# Recognition of a Bacillota CBS domain-containing protein by an antibody Fv

An aspartate, set in a loop between an arginine and a short run of aliphatic residues, marks the antibody site on this CBS domain-containing protein from Bacillota. The loop presents charge, backbone and nonpolar surface side by side.

Target sequence: MAKVENRTLREIMTKDVATVTLKDNVYEVACKMRDWNVGVIPVVDEKEDVIGVITDRDIVIRGLAEKRQGSAAIEQVMSRDIILGQPGMTVDEAAKIMAQHQIRRLPVVENGKLVGIVAIADMAVREVHQDETNEAIREISQPTQS

Starting Fv: VH: QVQLQESGPGLVKPSETLSLTCTVSGFSIYTFSMHWVRQAPGKGLEWLGVILTNGGTNYNTPFTSRLTISVDTSKNQFSLKLSSVTAADTAVYYCARSETKRGYHWGQGTLVTVSS VL: EIVLTQSPDFQSVTPKEKVTITCRASQSVYNHLHWYQQKPDQSPKLLIKHATTLESGIPSRFSGSGSGTDFTLTINSLEAEDAATYYCQQQFFLPDTFGQGTKLEIK

This is the structural model for those sequences.
Amino acid sequence: MAKVENRTLREIMTKDVATVTLKDNVYEVACKMRDWNVGVIPVVDEKEDVIGVITDRDIVIRGLAEKRQGSAAIEQVMSRDIILGQPGMTVDEAAKIMAQHQIRRLPVVENGKLVGIVAIADMAVREVHQDETNEAIREISQPTQS
Amino acid sequence: QVQLQESGPGLVKPSETLSLTCTVSGFSIYTFSMHWVRQAPGKGLEWLGVILTNGGTNYNTPFTSRLTISVDTSKNQFSLKLSSVTAADTAVYYCARSETKRGYHWGQGTLVTVSS
Amino acid sequence: EIVLTQSPDFQSVTPKEKVTITCRASQSVYNHLHWYQQKPDQSPKLLIKHATTLESGIPSRFSGSGSGTDFTLTINSLEAEDAATYYCQQQFFLPDTFGQGTKLEIK
């Protein structure tokens, strides 16, 4: 428990993160989600500053449900009020933020630039004895994705 | 140009429901988290709650039983309802748009007076 | 919830002087702290975001410093138009919270 709570996002984050820019369209984002087997992709600008995220739910709800085609600009479907972590945040702090904002993935930025991403399931799995039950609950509760 | 404009009745009777609307122009409210904040006359700023881009809400603890924040994307509006009001709910009410890491862009505010 | 405590509550100042306002958080908010200026009958206006970044259009006499729990807003050479109430705000944990405010008056 204390060991997991003291770990930082830098220590557990996934550093190889697929991104898109405003030059990509919804079809290209969907292809990247399929190819990287992810449901969330950060949107970056030319300076690699994070400016938003796009989720598979965004594509369904703001894309398909609004009759948008795959050629639509991602500005029309992305989320711009993004919640970001910092490498020095603890796992416990990040988990609380993610629960408060009802997100399952947290991009991690340093000086505005994307350096990683964490999933809430990855953070909770670290506690061996108690986590077996919690891990099963989290796997059932997660969207279908790798 | 991004603009936020609060509207609603300026006077509400005690025990009734305060209802406000924030009309946003310049962007779709679906892509931003939208907040309500109030300020009693001569007092500081008090955060009421937020509606997130996924439609989820988070309310400040004292208001969880009385507050509802909702969105109507077809009208580019979001709304506040505060039930069972008293004189203590007299305040200027602000809507605000927030982007991560950039603070708030505030509406102009609307005074609501609760008076019998 | 994270409590923000500003100091001083109010200050009467002479133009051209340096003014320092502090904000202390009850726990670390890292750099997720913003400063606002509010004049009578107006909405708050963003001055400083993320502890140190000056918002576009704000005069360079305003600056912010600090991280974690201790933050400072500085006005290097006070102008008469700077008479206002100043608030810090954190956006690290919900609920978003504000300091109690610091009122600056011109002597």

Numbering runs sequentially along each chain and follows no antibody scheme. Every structure here, and every gain, loss or lack of effect, is computed rather than measured.

The aspartate is target D81. In the starting design, heavy-chain CDR-H1 and CDR-H3 engage its loop, while CDR-H2 reaches target R62, H101 and Q102. The light chain covers the target loop from Q86 to M89 and the helix bearing E93, K96, I97, Q100 and H101. Each mutant is made from the running best and compared with it, beginning with the starting design.

## 1. Heavy-chain T100H

Heavy-chain T100H moves predicted binding downward. The threonine, in CDR-H3, hydrogen-bonds through its backbone to target D81, bonds to the backbone of target I82, and rests against I82 and L84. The histidine mutant cannot be placed on the target with confidence, so its contacts are unknown. A rigid ring may fit poorly so close to the loop. The starting design remains the running best.

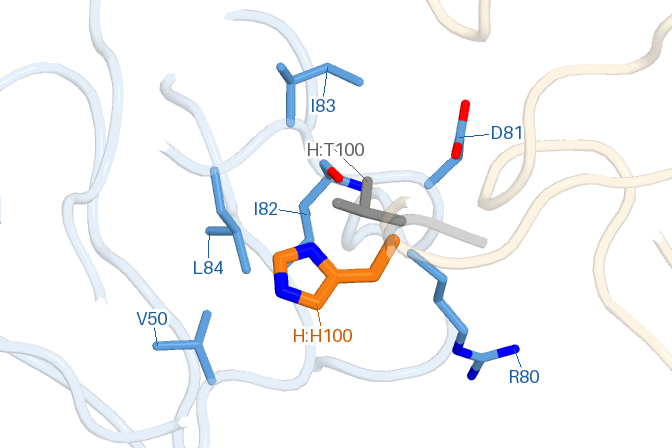
Heavy-chain T100H laid onto the earlier design's pose, with the old side chain gray, the new one orange, and target V50 and R80 to L84 blue. Dashes in these pictures mark polar contacts in a single prediction; some don't hold up in repeat predictions, and the text doesn't count them.

## 2. Light-chain F92E

Following light-chain F92E, the complex is predicted to be about equally stable. The CDR-L3 phenylalanine lies against target M89, E93 and I97, a partly nonpolar patch suited to a ring. With glutamate, the Fv adopts a different pose and forms a salt bridge to target K32, outside the original site. The tie therefore does not show that the original patch accepts a charge. Phenylalanine is retained.

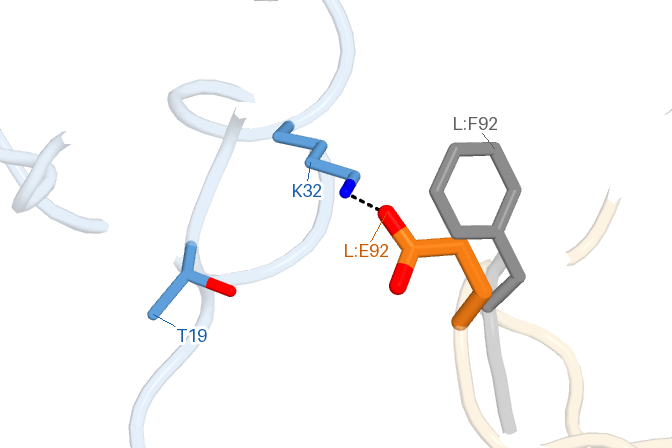
Light-chain F92E, with the old binder laid onto the new pose, near target T19 and K32.

## 3. Heavy-chain K101Q

Taken on its own, heavy-chain K101Q appears to favor binding in the model. The CDR-H3 lysine simply leans on target L84. Glutamine lies against target I83 and hydrogen-bonds to the backbone of L84, while neighboring heavy-chain T100 gains a bond to the backbone of target R80. A neutral amide can both donate and accept hydrogen bonds, which probably suits this accessible stretch of main chain. The mutant becomes the running best.

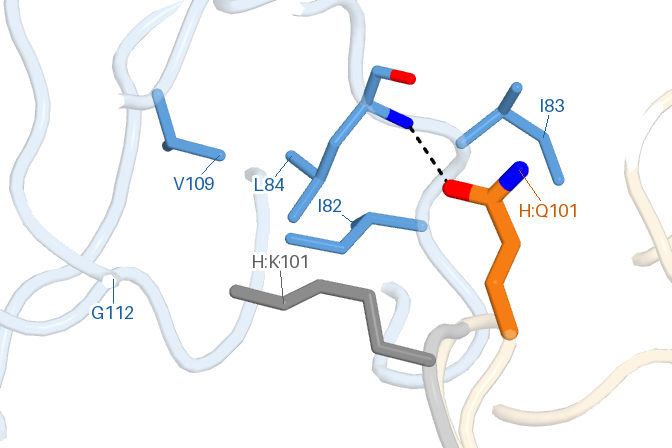
Heavy-chain K101Q beside target I82, I83 and L84.

## 4. Light-chain L94K

The binder is changed by light-chain L94K, and what follows is a large predicted impairment. The CDR-L3 leucine fits against target Q100 and H101 at the end of the helix, with its backbone hydrogen-bonded to Q100. No reliable arrangement emerges for the lysine mutant, so the cause is uncertain. One inference is that this spot suits a compact nonpolar group and would strip water from a charge without compensation. Leucine stays.

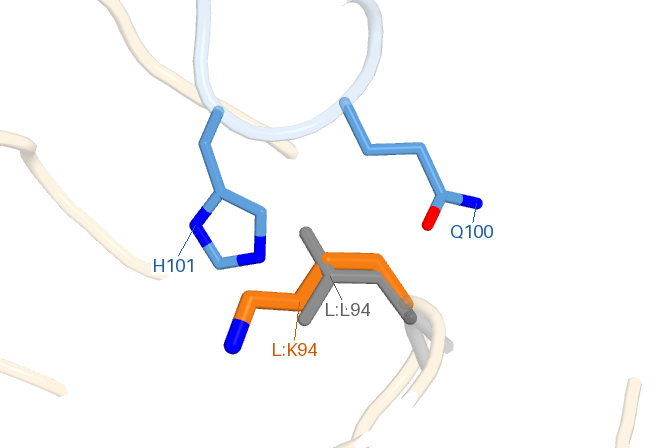
Light-chain L94K with target Q100 and H101.

## 5. Light-chain H32L

The computed outcome of light-chain H32L for engagement of the target is a large improvement. The CDR-L1 histidine hydrogen-bonds to target Q86, whereas leucine only grazes Q86 and M89. Light-chain Y30 also loses its contact with target Q86. These changes do not explain the gain. Possibly histidine costs more to desolvate than its bond repays, or leucine better supports the antibody's own loops. The mutation joins heavy-chain K101Q in the running best.

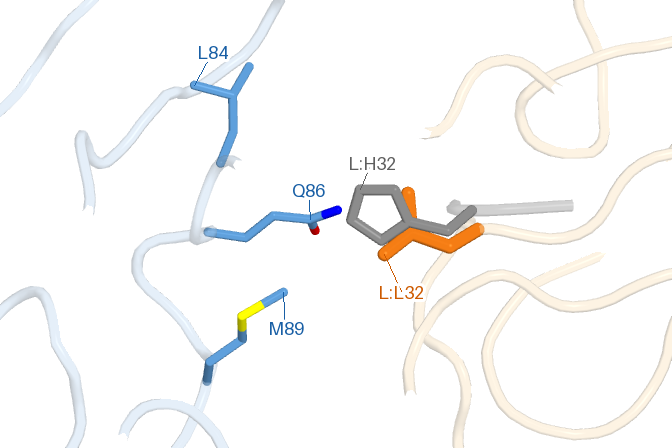
Light-chain H32L near target L84, Q86 and M89.

## 6. Heavy-chain N54L

Under heavy-chain N54L, interaction with the target is expected to be essentially unaffected. The CDR-H2 asparagine hydrogen-bonds to the backbone of target Q102. Leucine has no polar side-chain group and settles against target R57 instead, while light-chain Y30 loses its bond to the backbone of target G88. The new packing may offset the polar losses. The mutation is not carried forward.

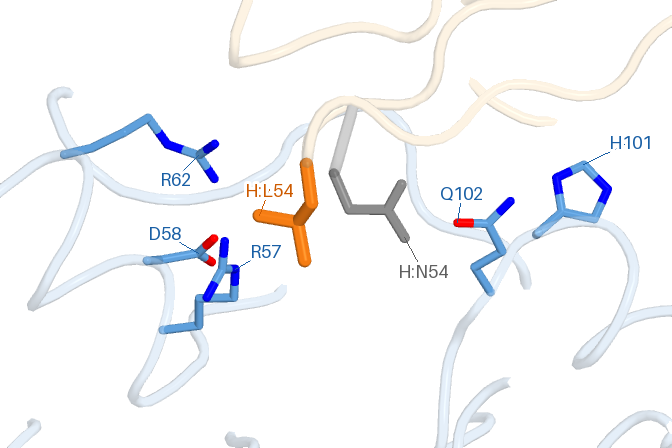
Heavy-chain N54L among target R57, D58, R62, H101 and Q102.

## 7. Light-chain F93Y

Light-chain F93Y moves predicted binding in no clear direction. The CDR-L3 phenylalanine covers target E93, K96 and I97 on the helix. Tyrosine keeps the contacts with K96 and I97, drops the one with E93, and finds no hydrogen-bond partner on the target for its hydroxyl. The ring common to both residues seems to do the work. The running best is unchanged.

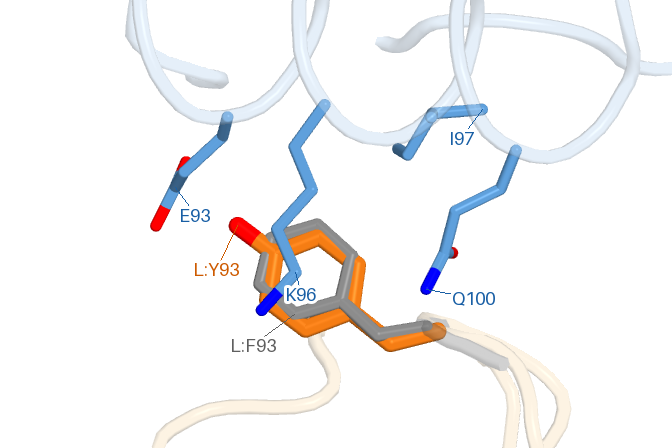
Light-chain F93Y with target E93, K96, I97 and Q100.

## 8. Heavy-chain T31Q

Following heavy-chain T31Q, the modelled complex is more stable. The CDR-H1 threonine pairs backbone to backbone with target R80 and D81. Glutamine preserves that pairing, lies along R80, and extends to hydrogen-bond with the backbone of target E75 and M78. Adjacent heavy-chain Y30 gains packing against target Q76 and a bond to its backbone. The longer side chain apparently carries a polar group to main-chain atoms beyond threonine's reach. The running best now includes this mutation.

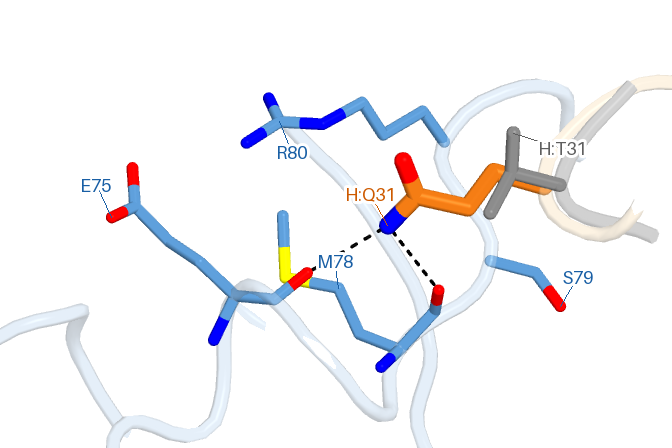
Heavy-chain T31Q beside target E75, M78, S79 and R80.

## 9. Heavy-chain T100L

By itself, heavy-chain T100L appears binding-neutral in the prediction. Leucine gives up threonine's hydrogen bond to the backbone of target R80, but keeps its own backbone bond to D81 and the contacts with I82 and L84. It also reaches target I51. Added nonpolar contact plausibly balances the lost bond, and size alone is unlikely to explain the histidine result. Threonine is kept.

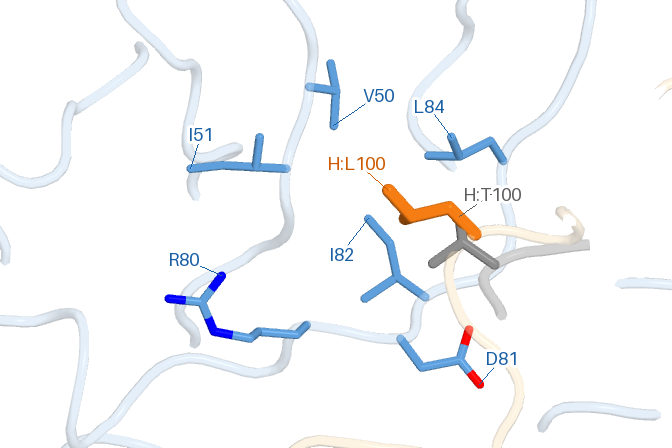
Heavy-chain T100L with target I51, R80, D81, I82 and L84.

## 10. Heavy-chain S33R

The binder receives heavy-chain S33R, and predicted binding is impaired. The CDR-H1 serine hydrogen-bonds to target D81 through both backbone and side chain. Arginine forms a salt bridge with D81, touches target I83 and bonds to target H101, and heavy-chain T53 also comes against D81.

However, the backbone bond to D81 disappears, and heavy-chain Y30 loses its packing against target R62 and its hold on Q76. The long side chain probably displaces CDR-H1, costing more than the charge pair supplies. Serine stays.

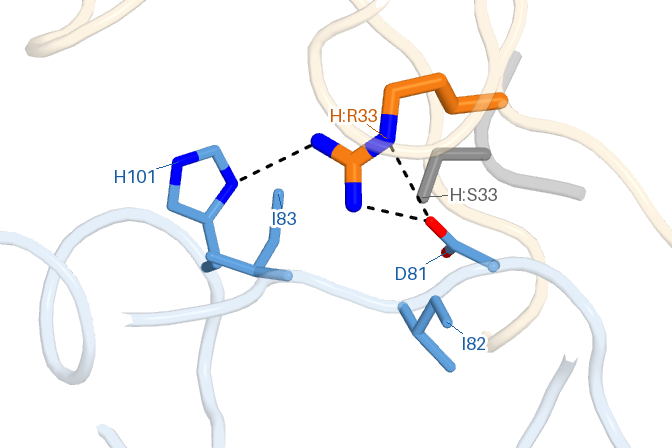
Heavy-chain S33R among target D81, I82, I83 and H101.

## 11. Heavy-chain F32Y

The predicted outcome of heavy-chain F32Y is no appreciable change in engagement. Phenylalanine and tyrosine both lie against target R80 and D81 from CDR-H1. Although these neighbors are charged, the added hydroxyl bonds to neither, which may be why it adds nothing. The running best keeps phenylalanine.

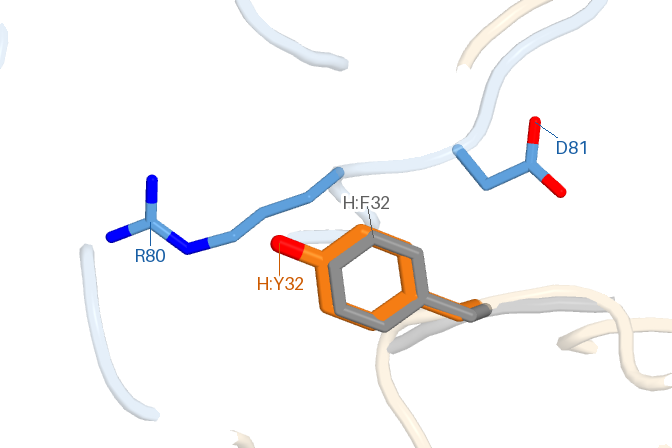
Heavy-chain F32Y beside target R80 and D81.

## 12. Heavy-chain F32L

With heavy-chain F32L, interaction with the target is expected to stay about the same. Leucine meets target R80 and D81 as the ring does, but the surrounding contacts shift. Heavy-chain F27, Q31 and R97 gain packing against target R80, Q76 and D81, respectively. Heavy-chain Y30 releases target Q76, and heavy-chain Q31 loses its backbone pairing with D81. Gains and losses seem to cancel, and the mutation is not adopted.

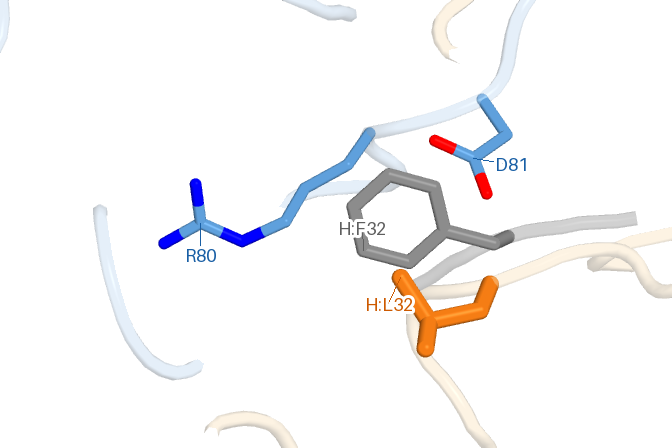
Heavy-chain F32L with target R80 and D81.

## 13. Heavy-chain T100Q

Heavy-chain T100Q sends predicted binding neither clearly up nor down. Glutamine reproduces threonine's hydrogen bonds to target R80 and D81 and its packing against I82 and L84. Together with the leucine mutant, this suggests that the position accepts larger side chains, polar or not, if they adapt more readily than a histidine ring. Threonine remains.

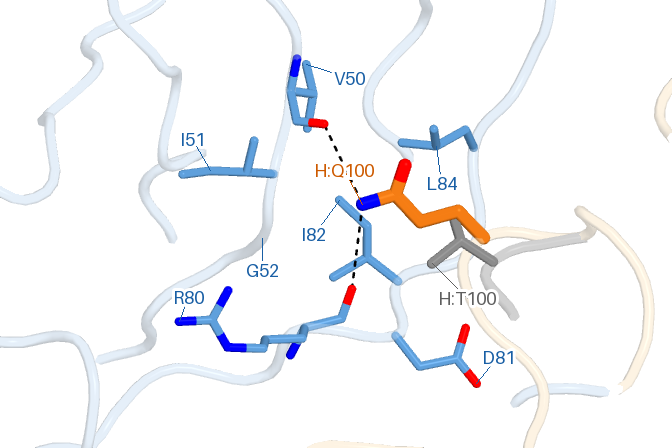
Heavy-chain T100Q near target V50 to G52, R80, D81, I82 and L84.

## 14. Heavy-chain S33L

Following heavy-chain S33L, the computed complex is about as stable as before. Leucine replaces serine's side-chain bond to target D81 with packing, and heavy-chain Y30 gains a hydrogen bond to target Q76. Unlike arginine, leucine preserves the backbone bond to D81. That bond and the seating of CDR-H1 therefore seem more important than the serine hydroxyl. The running best is unchanged.

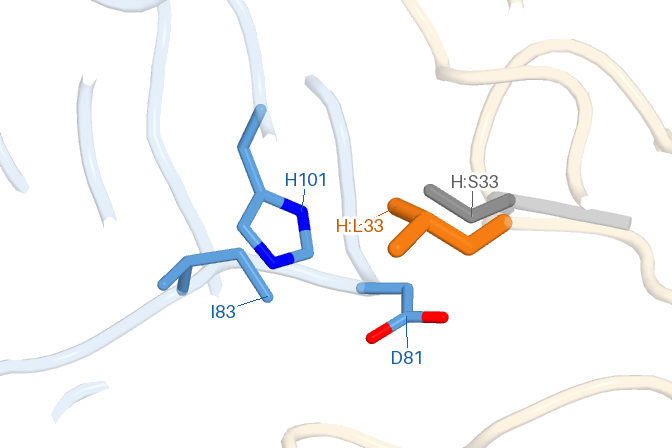
Heavy-chain S33L with target D81, I83 and H101.

## 15. Light-chain Y30M

Taken alone, light-chain Y30M appears neutral for predicted binding. The CDR-L1 tyrosine spans target G88, M89 and E93, hydrogen-bonding to E93 and the backbone of G88. Methionine forgoes those bonds and lies along target Q86, G88 and M89, while light-chain F92 loses touch with target I97. Covering this loop may matter more than bonding to it. Tyrosine is retained.

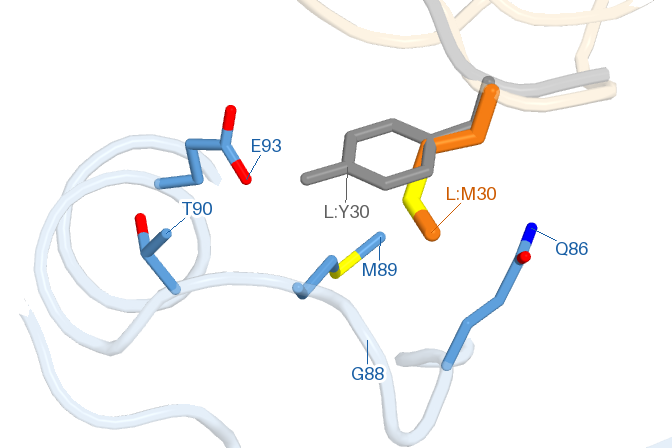
Light-chain Y30M beside target Q86, G88, M89, T90 and E93.

## 16. Heavy-chain F32H

The binder is changed by heavy-chain F32H, with no net effect on modelled binding. The smaller, more polar ring keeps phenylalanine's contact with target D81 but loses the one with R80. Since tyrosine and leucine are also tolerated, side-chain identity seems to matter little here. The mutation is not carried forward.

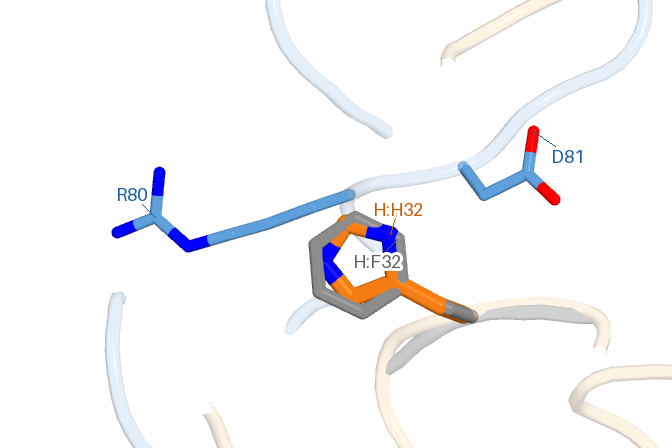
Heavy-chain F32H near target R80 and D81.

## The overall best design

The best design of the series combines heavy-chain T31Q+K101Q with light-chain H32L. It is predicted to bind far better than the starting design, and its interface is modelled with confidence.

Final Fv: VH: QVQLQESGPGLVKPSETLSLTCTVSGFSIYQFSMHWVRQAPGKGLEWLGVILTNGGTNYNTPFTSRLTISVDTSKNQFSLKLSSVTAADTAVYYCARSETQRGYHWGQGTLVTVSS VL: EIVLTQSPDFQSVTPKEKVTITCRASQSVYNLLHWYQQKPDQSPKLLIKHATTLESGIPSRFSGSGSGTDFTLTINSLEAEDAATYYCQQQFFLPDTFGQGTKLEIK

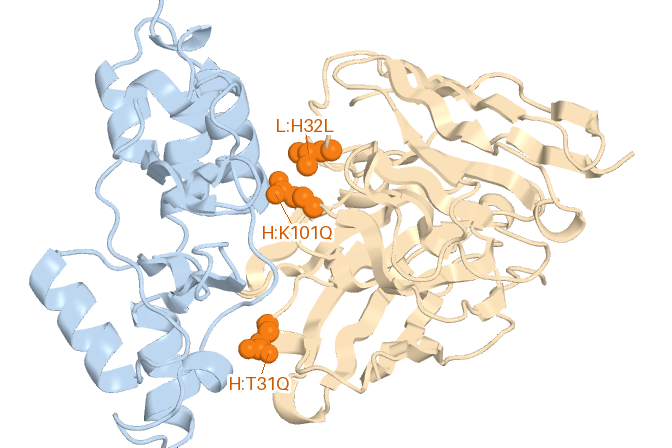
The whole final complex, with the target pale blue, the binder pale orange, and heavy-chain T31Q+K101Q and light-chain H32L as orange spheres.

## What this target wants from a binder

The predictions favor a heavy chain that hydrogen-bonds to the target's backbone from E75 to L84. Glutamines at heavy-chain 31 and 101 suit the two ends of this stretch. Between them, heavy-chain 33 and 100 hold target D81 through their own backbones, with serine or leucine serving at 33 and threonine, leucine or glutamine at 100. Heavy-chain 32 and 54 tolerate the replacements tried but gain nothing from them.

On the light chain, the predictions favor largely nonpolar side chains: leucine at 94 against target Q100 and H101, and leucine in place of histidine at 32, although it makes little direct contact. Light-chain 93 takes phenylalanine or tyrosine, and light-chain 30 tyrosine or methionine. Phenylalanine at light-chain 92 fits this pose, while glutamate ranks similarly in a different one.

The predictions argue most strongly against lysine at light-chain 94, and also against histidine at heavy-chain 100 and arginine at heavy-chain 33. Around target D81, they favor preserving backbone hydrogen bonds over adding a salt bridge at their expense.